Fitting a Minibinder to a Staphylococcus DUF1474 Family Protein

The site on this Staphylococcus DUF1474 family protein poses a mixed chemical problem. Its helices display aromatic and aliphatic side chains among acidic and polar ones, so a binder must cover greasy surface while accommodating the charges beside it.

Target sequence: MNWEVKNLFNDLEVLKQKYDSLLNTHAWFGDEMFKYEDRPANKSDFMSYAYAYHEARIHHEQTSDLMHYYLTDLERIIKKFYEIEKASSDMNSLPTKSDNA

Starting binder, 92 residues: MSESDSPLQRVLRRFTASMRLLVQRFRREAGEEGAPDYLERIQNFAKNMYQMAQALVDPIAPRGDEEYAEKIRERIERFFEAAIQRLEDIAA

Backbone model:
Amino acid sequence: MNWEVKNLFNDLEVLKQKYDSLLNTHAWFGDEMFKYEDRPANKSDFMSYAYAYHEARIHHEQTSDLMHYYLTDLERIIKKFYEIEKASSDMNSLPTKSDNA
Amino acid sequence: MSESDSPLQRVLRRFTASMRLLVQRFRREAGEEGAPDYLERIQNFAKNMYQMAQALVDPIAPRGDEEYAEKIRERIERFFEAAIQRLEDIAA
């Protein structure tokens, strides 16, 4: 197996694990912030939600930043796969197969 | 100093603000029922935000400035540990 290809699959596995972690934190964030099935039941509960606004925005910003950087890494990995495919295609186009072994 | 503009300084400031806000929220609300369960939920929330802040350091860190990035990681960790301790102190 080509070591370049093997390393790219390892990079992709690591990246998948990062997305799994991010998905888990995002799901947990949703459960923590959106506890009420409809809306807060009283003024005290509404005020608690309002006080949590800034920390919720920070969590959103962290999630958004990570999604951006993980996507950039995925684009890098895809580009390297295309480069390997191109090199392989160029090699296959050099010799014309002659039958008759 | 112009270093207050660095992307890593922004990660640190944002994270430390979140820790202070979580402690303030817990202090306001921990006097109600379910204090031990609420402590665990808030600590888990803090841990998730801590892990995200640490995950942002590597892709943002400038090439060749590893010592600075490590200082930022250490400060993130210290703020997280202090926040956890404050939450436990409030719950005691």

All structures and outcomes here are computed rather than measured, with binding judged from the modelled interface. Each trial alters the baseline, the best design so far. Changed residues are always the binder's, and the partners they touch are the target's.

Problem 1. Ala17 grazes Ile58, Arg41 pairs with Glu32, Phe45 covers Trp28, Phe29, Glu32 and His59, and Leu56 meets Gln62, Asp65, Leu66 and Tyr69. What follows from Ala17→Ile, Arg41→Gly, Phe45→Val and Leu56→Phe?

Solution. The calculation disfavors the set. Ile17 rests on Ile58 and Phe56 keeps leucine's partners, but Gly41 loses the salt bridge and Val45 misses Phe29 and His59. Those losses probably outweigh the added bulk.

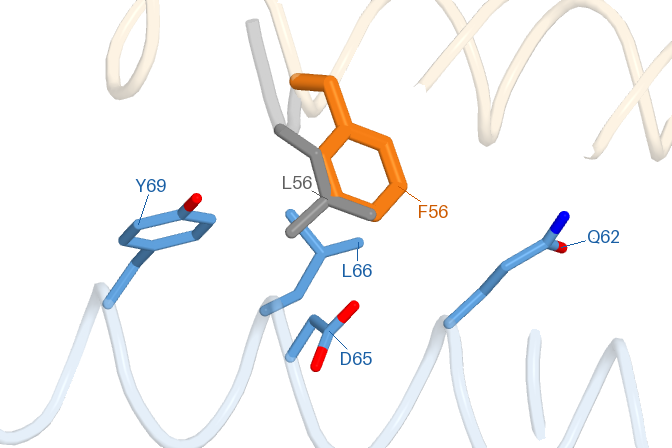
Leu56→Phe beside Gln62, Asp65, Leu66 and Tyr69, with the old side chain gray, the new one orange and target residues blue. Each close-up shows one of several predicted models, with close polar atoms joined by dashes; the text follows the consensus of the predictions, so the two can differ.

Problem 2. Arg41 bridges to Glu32, Asn44 touches Trp28, and Leu56 and Ile60 share Tyr69. How do Arg41→Glu, Asn44→Leu, Leu56→Asp and Ile60→Arg fare?

Solution. They are strongly disfavored, and no reliable complex emerges. Plausibly, the new acids repel target Glu32 and Asp65.

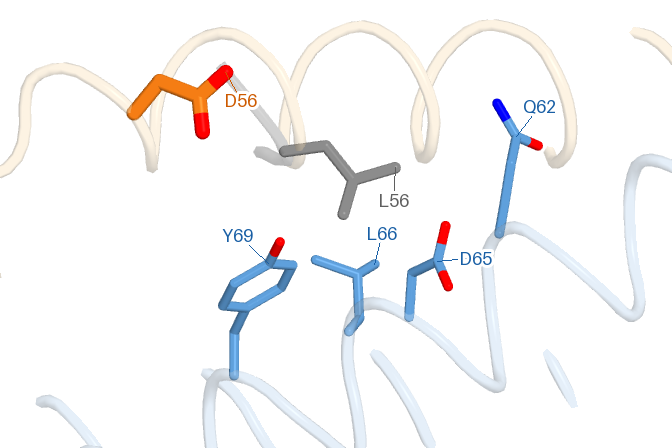
Leu56→Asp laid onto the baseline pose, near Gln62, Asp65, Leu66 and Tyr69.

Problem 3. On the binder's first helix, Pro7 has no steady partner and Ser18 lies against Ile58. What do Pro7→Arg and Ser18→Ala do?

Solution. The pair is favored and becomes the baseline. Arg7 brushes Tyr69, Ala18 still meets Ile58, and binder Arg10 gains a salt bridge to Asp65. Both changes could steady the helix, and alanine may suit a nonpolar neighbor better, but their shares are unknown.

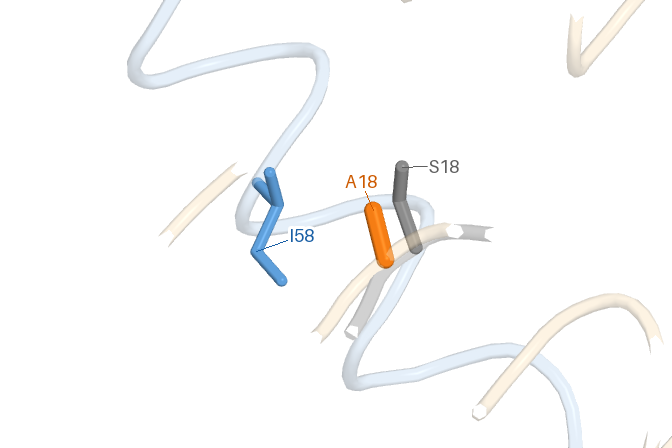
Ser18→Ala next to target Ile58.

Problem 4. Phe15 skims Gln62, Asn44 touches Trp28, Met49 meets Ile58, His59 and Gln62, and Met52 spans Thr25, His59, Gln62 and Leu66. What comes of Phe15→Val, Asn44→Arg, Met49→Phe and Met52→Asn?

Solution. The calculation favors this set, and it is carried forward. Val15 leaves the interface, Arg44 stays on Trp28, and Phe49 keeps methionine's partners and its backbone hydrogen bond to Gln62. Asn52 hydrogen-bonds to Thr25. Binder Arg25 gains a bridge to Glu32, and Arg7 a hydrogen bond to Tyr69. A rigid ring and new polar pairings may all contribute.

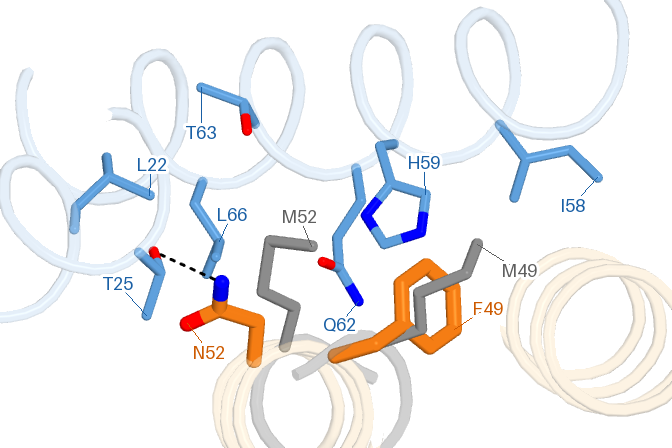
Met52→Asn and Met49→Phe among Thr25, Ile58, His59, Gln62 and Leu66.

Problem 5. On the binder's second helix, Phe45 now contacts Trp28, Phe29, Glu32, Met33 and His59, while Ala53 grazes Gln62. How do Phe45→Leu and Ala53→Gly compare?

Solution. This variant is disfavored. The pose shifts, Leu45 reaches only Asn24 and Trp28, Gly53 loses contact, and binder Arg14 gives up its bridges to Glu61 and Asp65. Leucine may fill the aromatic patch poorly, and glycine may loosen the helix.

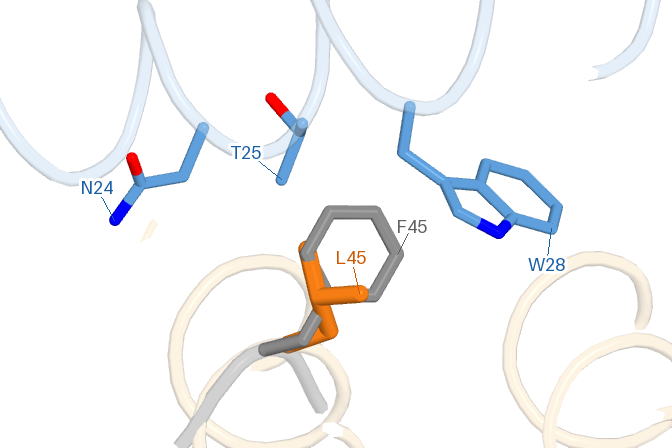
Phe45→Leu near Asn24, Thr25 and Trp28, with the old binder laid onto the new pose.

Problem 6. Arg28 leans on Tyr51, and Lys71, on the third helix, has no steady partner. What about Arg28→Leu with Lys71→Arg?

Solution. The calculation is about indifferent, so the baseline stays. Leu28 still touches Tyr51 and Arg71 remains unengaged, suggesting that the tyrosine contact needs no charge.

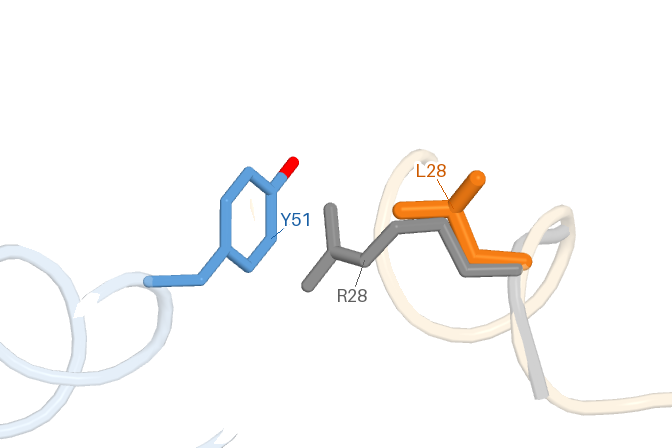
Arg28→Leu beside target Tyr51.

Problem 7. Leu21 sits against His54 and Glu55, Tyr38 grazes Glu32, Arg41 bridges to it, and Ala55 skims Leu66 and Tyr70. What results from Leu21→Met, Tyr38→Arg, Arg41→Gly and Ala55→Gly?

Solution. The combination is heavily disfavored, although Met21 adds Ile58 and Arg38 takes over the Glu32 bridge. Gly41 only brushes Trp28, Gly55 loses contact, and binder Arg44 leaves Trp28. The glycines may destabilize the second helix.

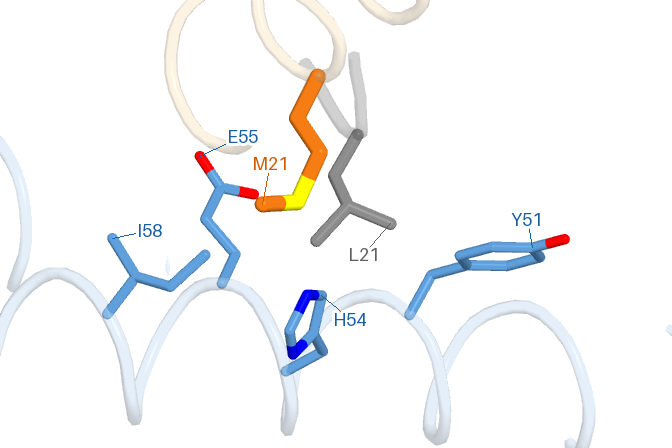
Leu21→Met with Tyr51, His54, Glu55 and Ile58.

Problem 8. Asn48 rests against Thr25, while Arg86 has no steady target contact. How are Asn48→Ile and Arg86→Glu received?

Solution. The calculation disfavors them by a wide margin. Ile48 adds Trp28 and Glu86 stays unengaged, but binder Arg25 loses its Glu32 bridge. A branched side chain at 48 may disturb how the helices seat.

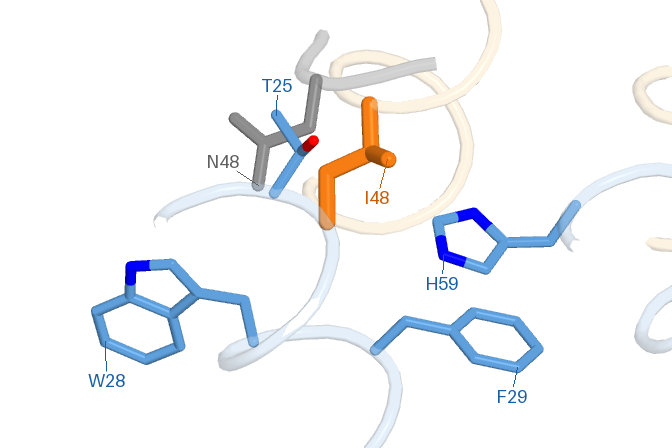
Asn48→Ile among Thr25, Trp28, Phe29 and His59.

Problem 9. Leu21 meets His54 and Glu55, Arg41 pairs with Glu32, Phe45 fills the patch around Phe29, and Ala53 grazes Gln62. What happens with Leu21→Phe, Arg41→Lys, Phe45→Tyr and Ala53→Val?

Solution. Though chemically modest, the set is strongly disfavored and yields no trustworthy pose. Crowding is possible, but no single change can be blamed.

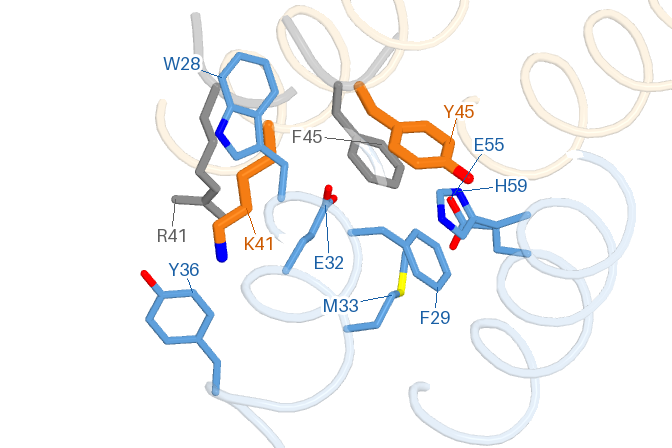
Phe45→Tyr and Arg41→Lys near Trp28, Phe29, Glu32, Met33 and His59.

Problem 10. Arg7 hydrogen-bonds to Tyr69, Leu21 touches His54 and Glu55, Arg28 meets Tyr51, and Glu29 pairs with Lys35 in a target loop. How do Arg7→His, Leu21→Trp, Arg28→Tyr and Glu29→Ala perform?

Solution. They are sharply disfavored. His7 keeps the hydrogen bond and Trp21 adds Ile58, but Tyr28 and Ala29 disengage. The pose shifts, perhaps to accommodate tryptophan, and binder Arg14 loses its Glu61 bridge.

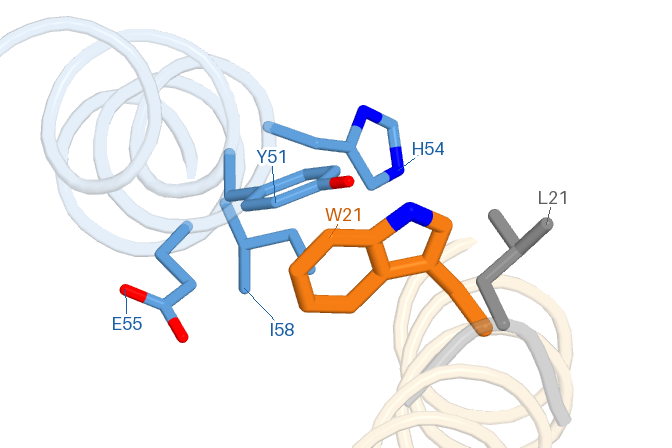
Leu21→Trp near Tyr51, His54, Glu55 and Ile58, with the old binder laid onto the new pose.

Problem 11. Gln24 has no steady partner, and Asn48 touches Thr25. What follows from Gln24→Glu with Asn48→Ile?

Solution. The calculation strongly disfavors the pair. Glu24 stays unengaged, Ile48 adds Trp28, and binder Arg25 again loses Glu32, while Phe45 loses His59. As in trial 8, the accompanying change lies outside the interface, making Ile48 the likely cause, though it is never tried alone.

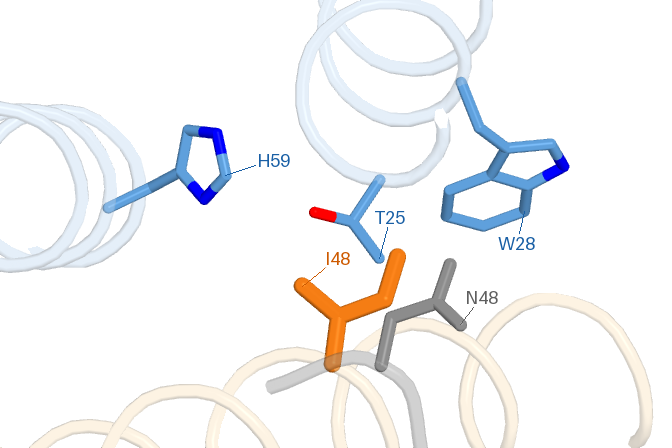
Asn48→Ile with Thr25, Trp28 and His59.

Problem 12. Arg25 bridges Glu32 and Glu55, Phe45 covers the Phe29 patch, and Leu56 and Ile60 flank Tyr69. What do Arg25→Glu, Phe45→Leu, Leu56→Pro and Ile60→Arg bring?

Solution. The variant is heavily disfavored, with no dependable binding geometry. Glu25 would face acids and proline would disrupt the second helix, so either might be responsible.

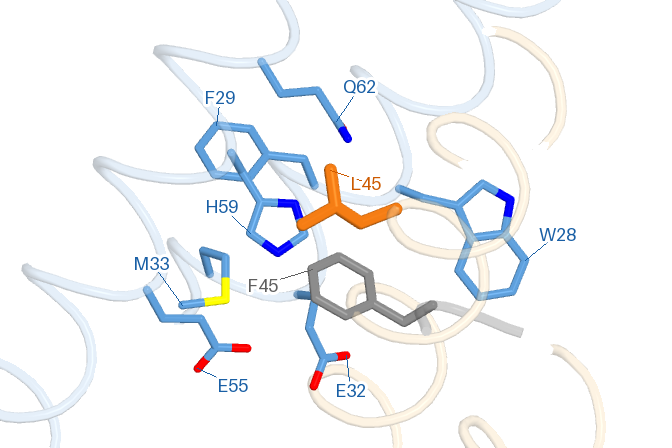
Phe45→Leu laid onto the baseline pose, near Trp28, Phe29, Glu32, Met33 and His59.

Problem 13. Ala17 lightly contacts Ile58, and Glu77 has no steady partner. How do Ala17→Glu and Glu77→Arg fare?

Solution. They are neither favored nor disfavored to any clear degree, and the baseline stands. Glu17 hydrogen-bonds to His54 and lies against Ile58, while Arg77 stays unengaged. The new contacts bring no evident gain, for reasons the structure leaves unclear.

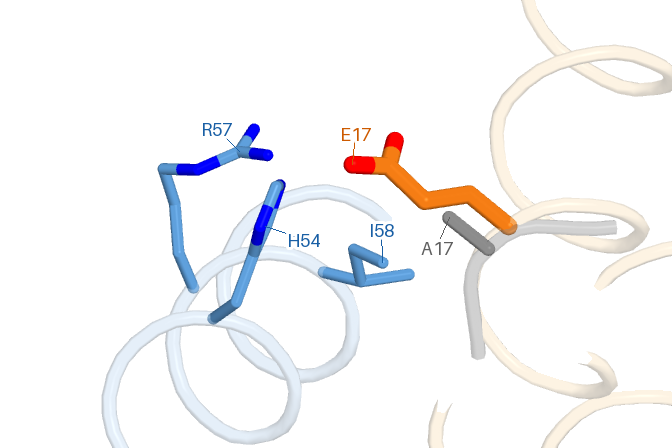
Ala17→Glu beside His54, Arg57 and Ile58.

Problem 14. Leu22 skims Glu55, Arg41 pairs with Glu32, Asn48 touches Thr25, and Asn52 hydrogen-bonds to it. What comes of Leu22→Asn, Arg41→Asn, Asn48→Thr and Asn52→Ser?

Solution. The calculation strongly disfavors them and cannot place the binder reliably. Asn41 cannot form a salt bridge, and Ser52 may be too short to reach Thr25.

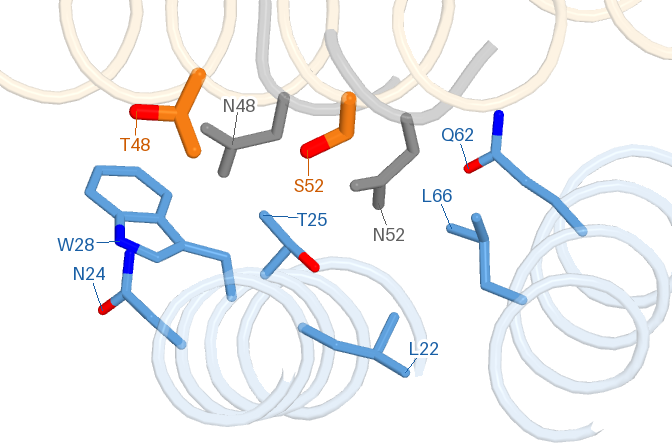
Asn52→Ser and Asn48→Thr laid onto the baseline pose, near Thr25, Trp28, Gln62 and Leu66.

Problem 15. Arg25 bridges Glu32 and Glu55, Phe45 occupies the Phe29 patch, and Asn48 and Asn52 share Thr25. How do Arg25→Asn, Phe45→Leu, Asn48→Leu and Asn52→Ser compare?

Solution. This set is disfavored by a large margin. Asn25 offers only a hydrogen bond to Glu55, Leu45 retains only Phe29, and Ser52 loses Thr25 and Leu66. Leu48 adds Trp28, apparently without compensating.

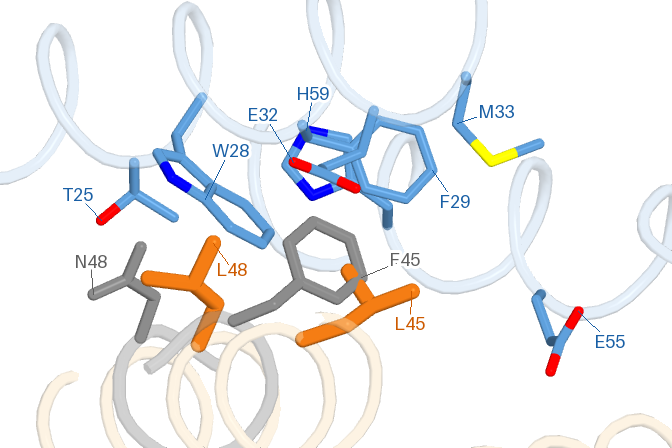
Phe45→Leu and Asn48→Leu among Thr25, Trp28, Phe29, Glu32 and His59.

Problem 16. Arg7 hydrogen-bonds to Tyr69, Arg14 bridges Glu61 and Asp65, Ala18 grazes Ile58, and Leu22 skims Glu55. What results from Arg7→Ile, Arg14→Met, Ala18→Val and Leu22→Arg?

Solution. The changes are strongly disfavored, leaving no credible pose. Removing the charge that pairs with Glu61 and Asp65 is one plausible cause.

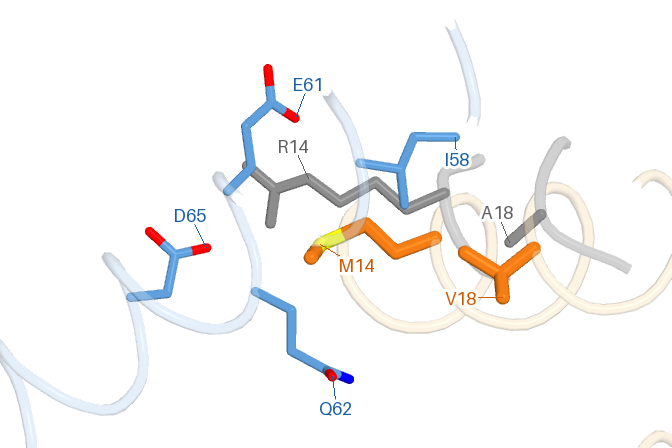
Arg14→Met and Ala18→Val laid onto the baseline pose, near Ile58, Glu61, Gln62 and Asp65.

The best design comes from trial 4 and carries Pro7→Arg, Phe15→Val, Ser18→Ala, Asn44→Arg, Met49→Phe and Met52→Asn. The calculation greatly favors it over the start and predicts its interface with confidence.

Final binder: MSESDSRLQRVLRRVTAAMRLLVQRFRREAGEEGAPDYLERIQRFAKNFYQNAQALVDPIAPRGDEEYAEKIRERIERFFEAAIQRLEDIAA

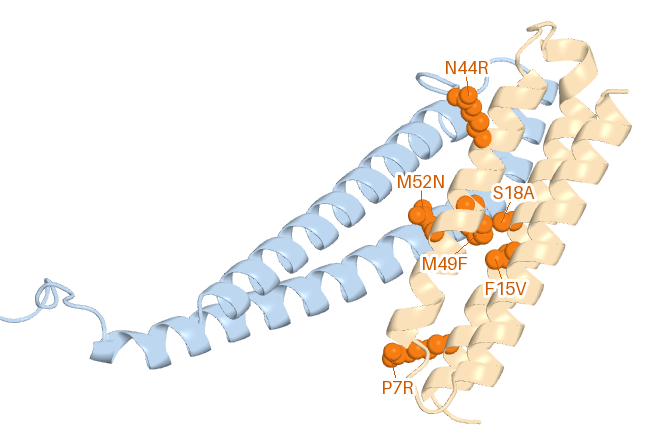
The final complex, with the target pale blue, the binder pale orange and side chains that differ from the start as orange spheres.

Since the changes come in groups, the lessons for single positions are inferences. The predictions favor a nonpolar core, with binder Phe45 against target Trp28, Phe29 and Met33, Phe49 against Ile58 and His59, and Leu56 and Ile60 around Tyr69. They favor arginines at binder positions 14, 25 and 41, facing target Glu61, Asp65, Glu55 and Glu32, and asparagines at 48 and 52 beside Thr25. On the first helix, the preferred design has Arg7 near Tyr69, a small Ala18 and a moderately sized Leu21, while positions 17 and 28 appear to allow some variation. The predictions argue against acids facing the target's acids, glycine or proline in the second helix, replacing Phe45, and isoleucine or leucine at 48, even where these add contacts.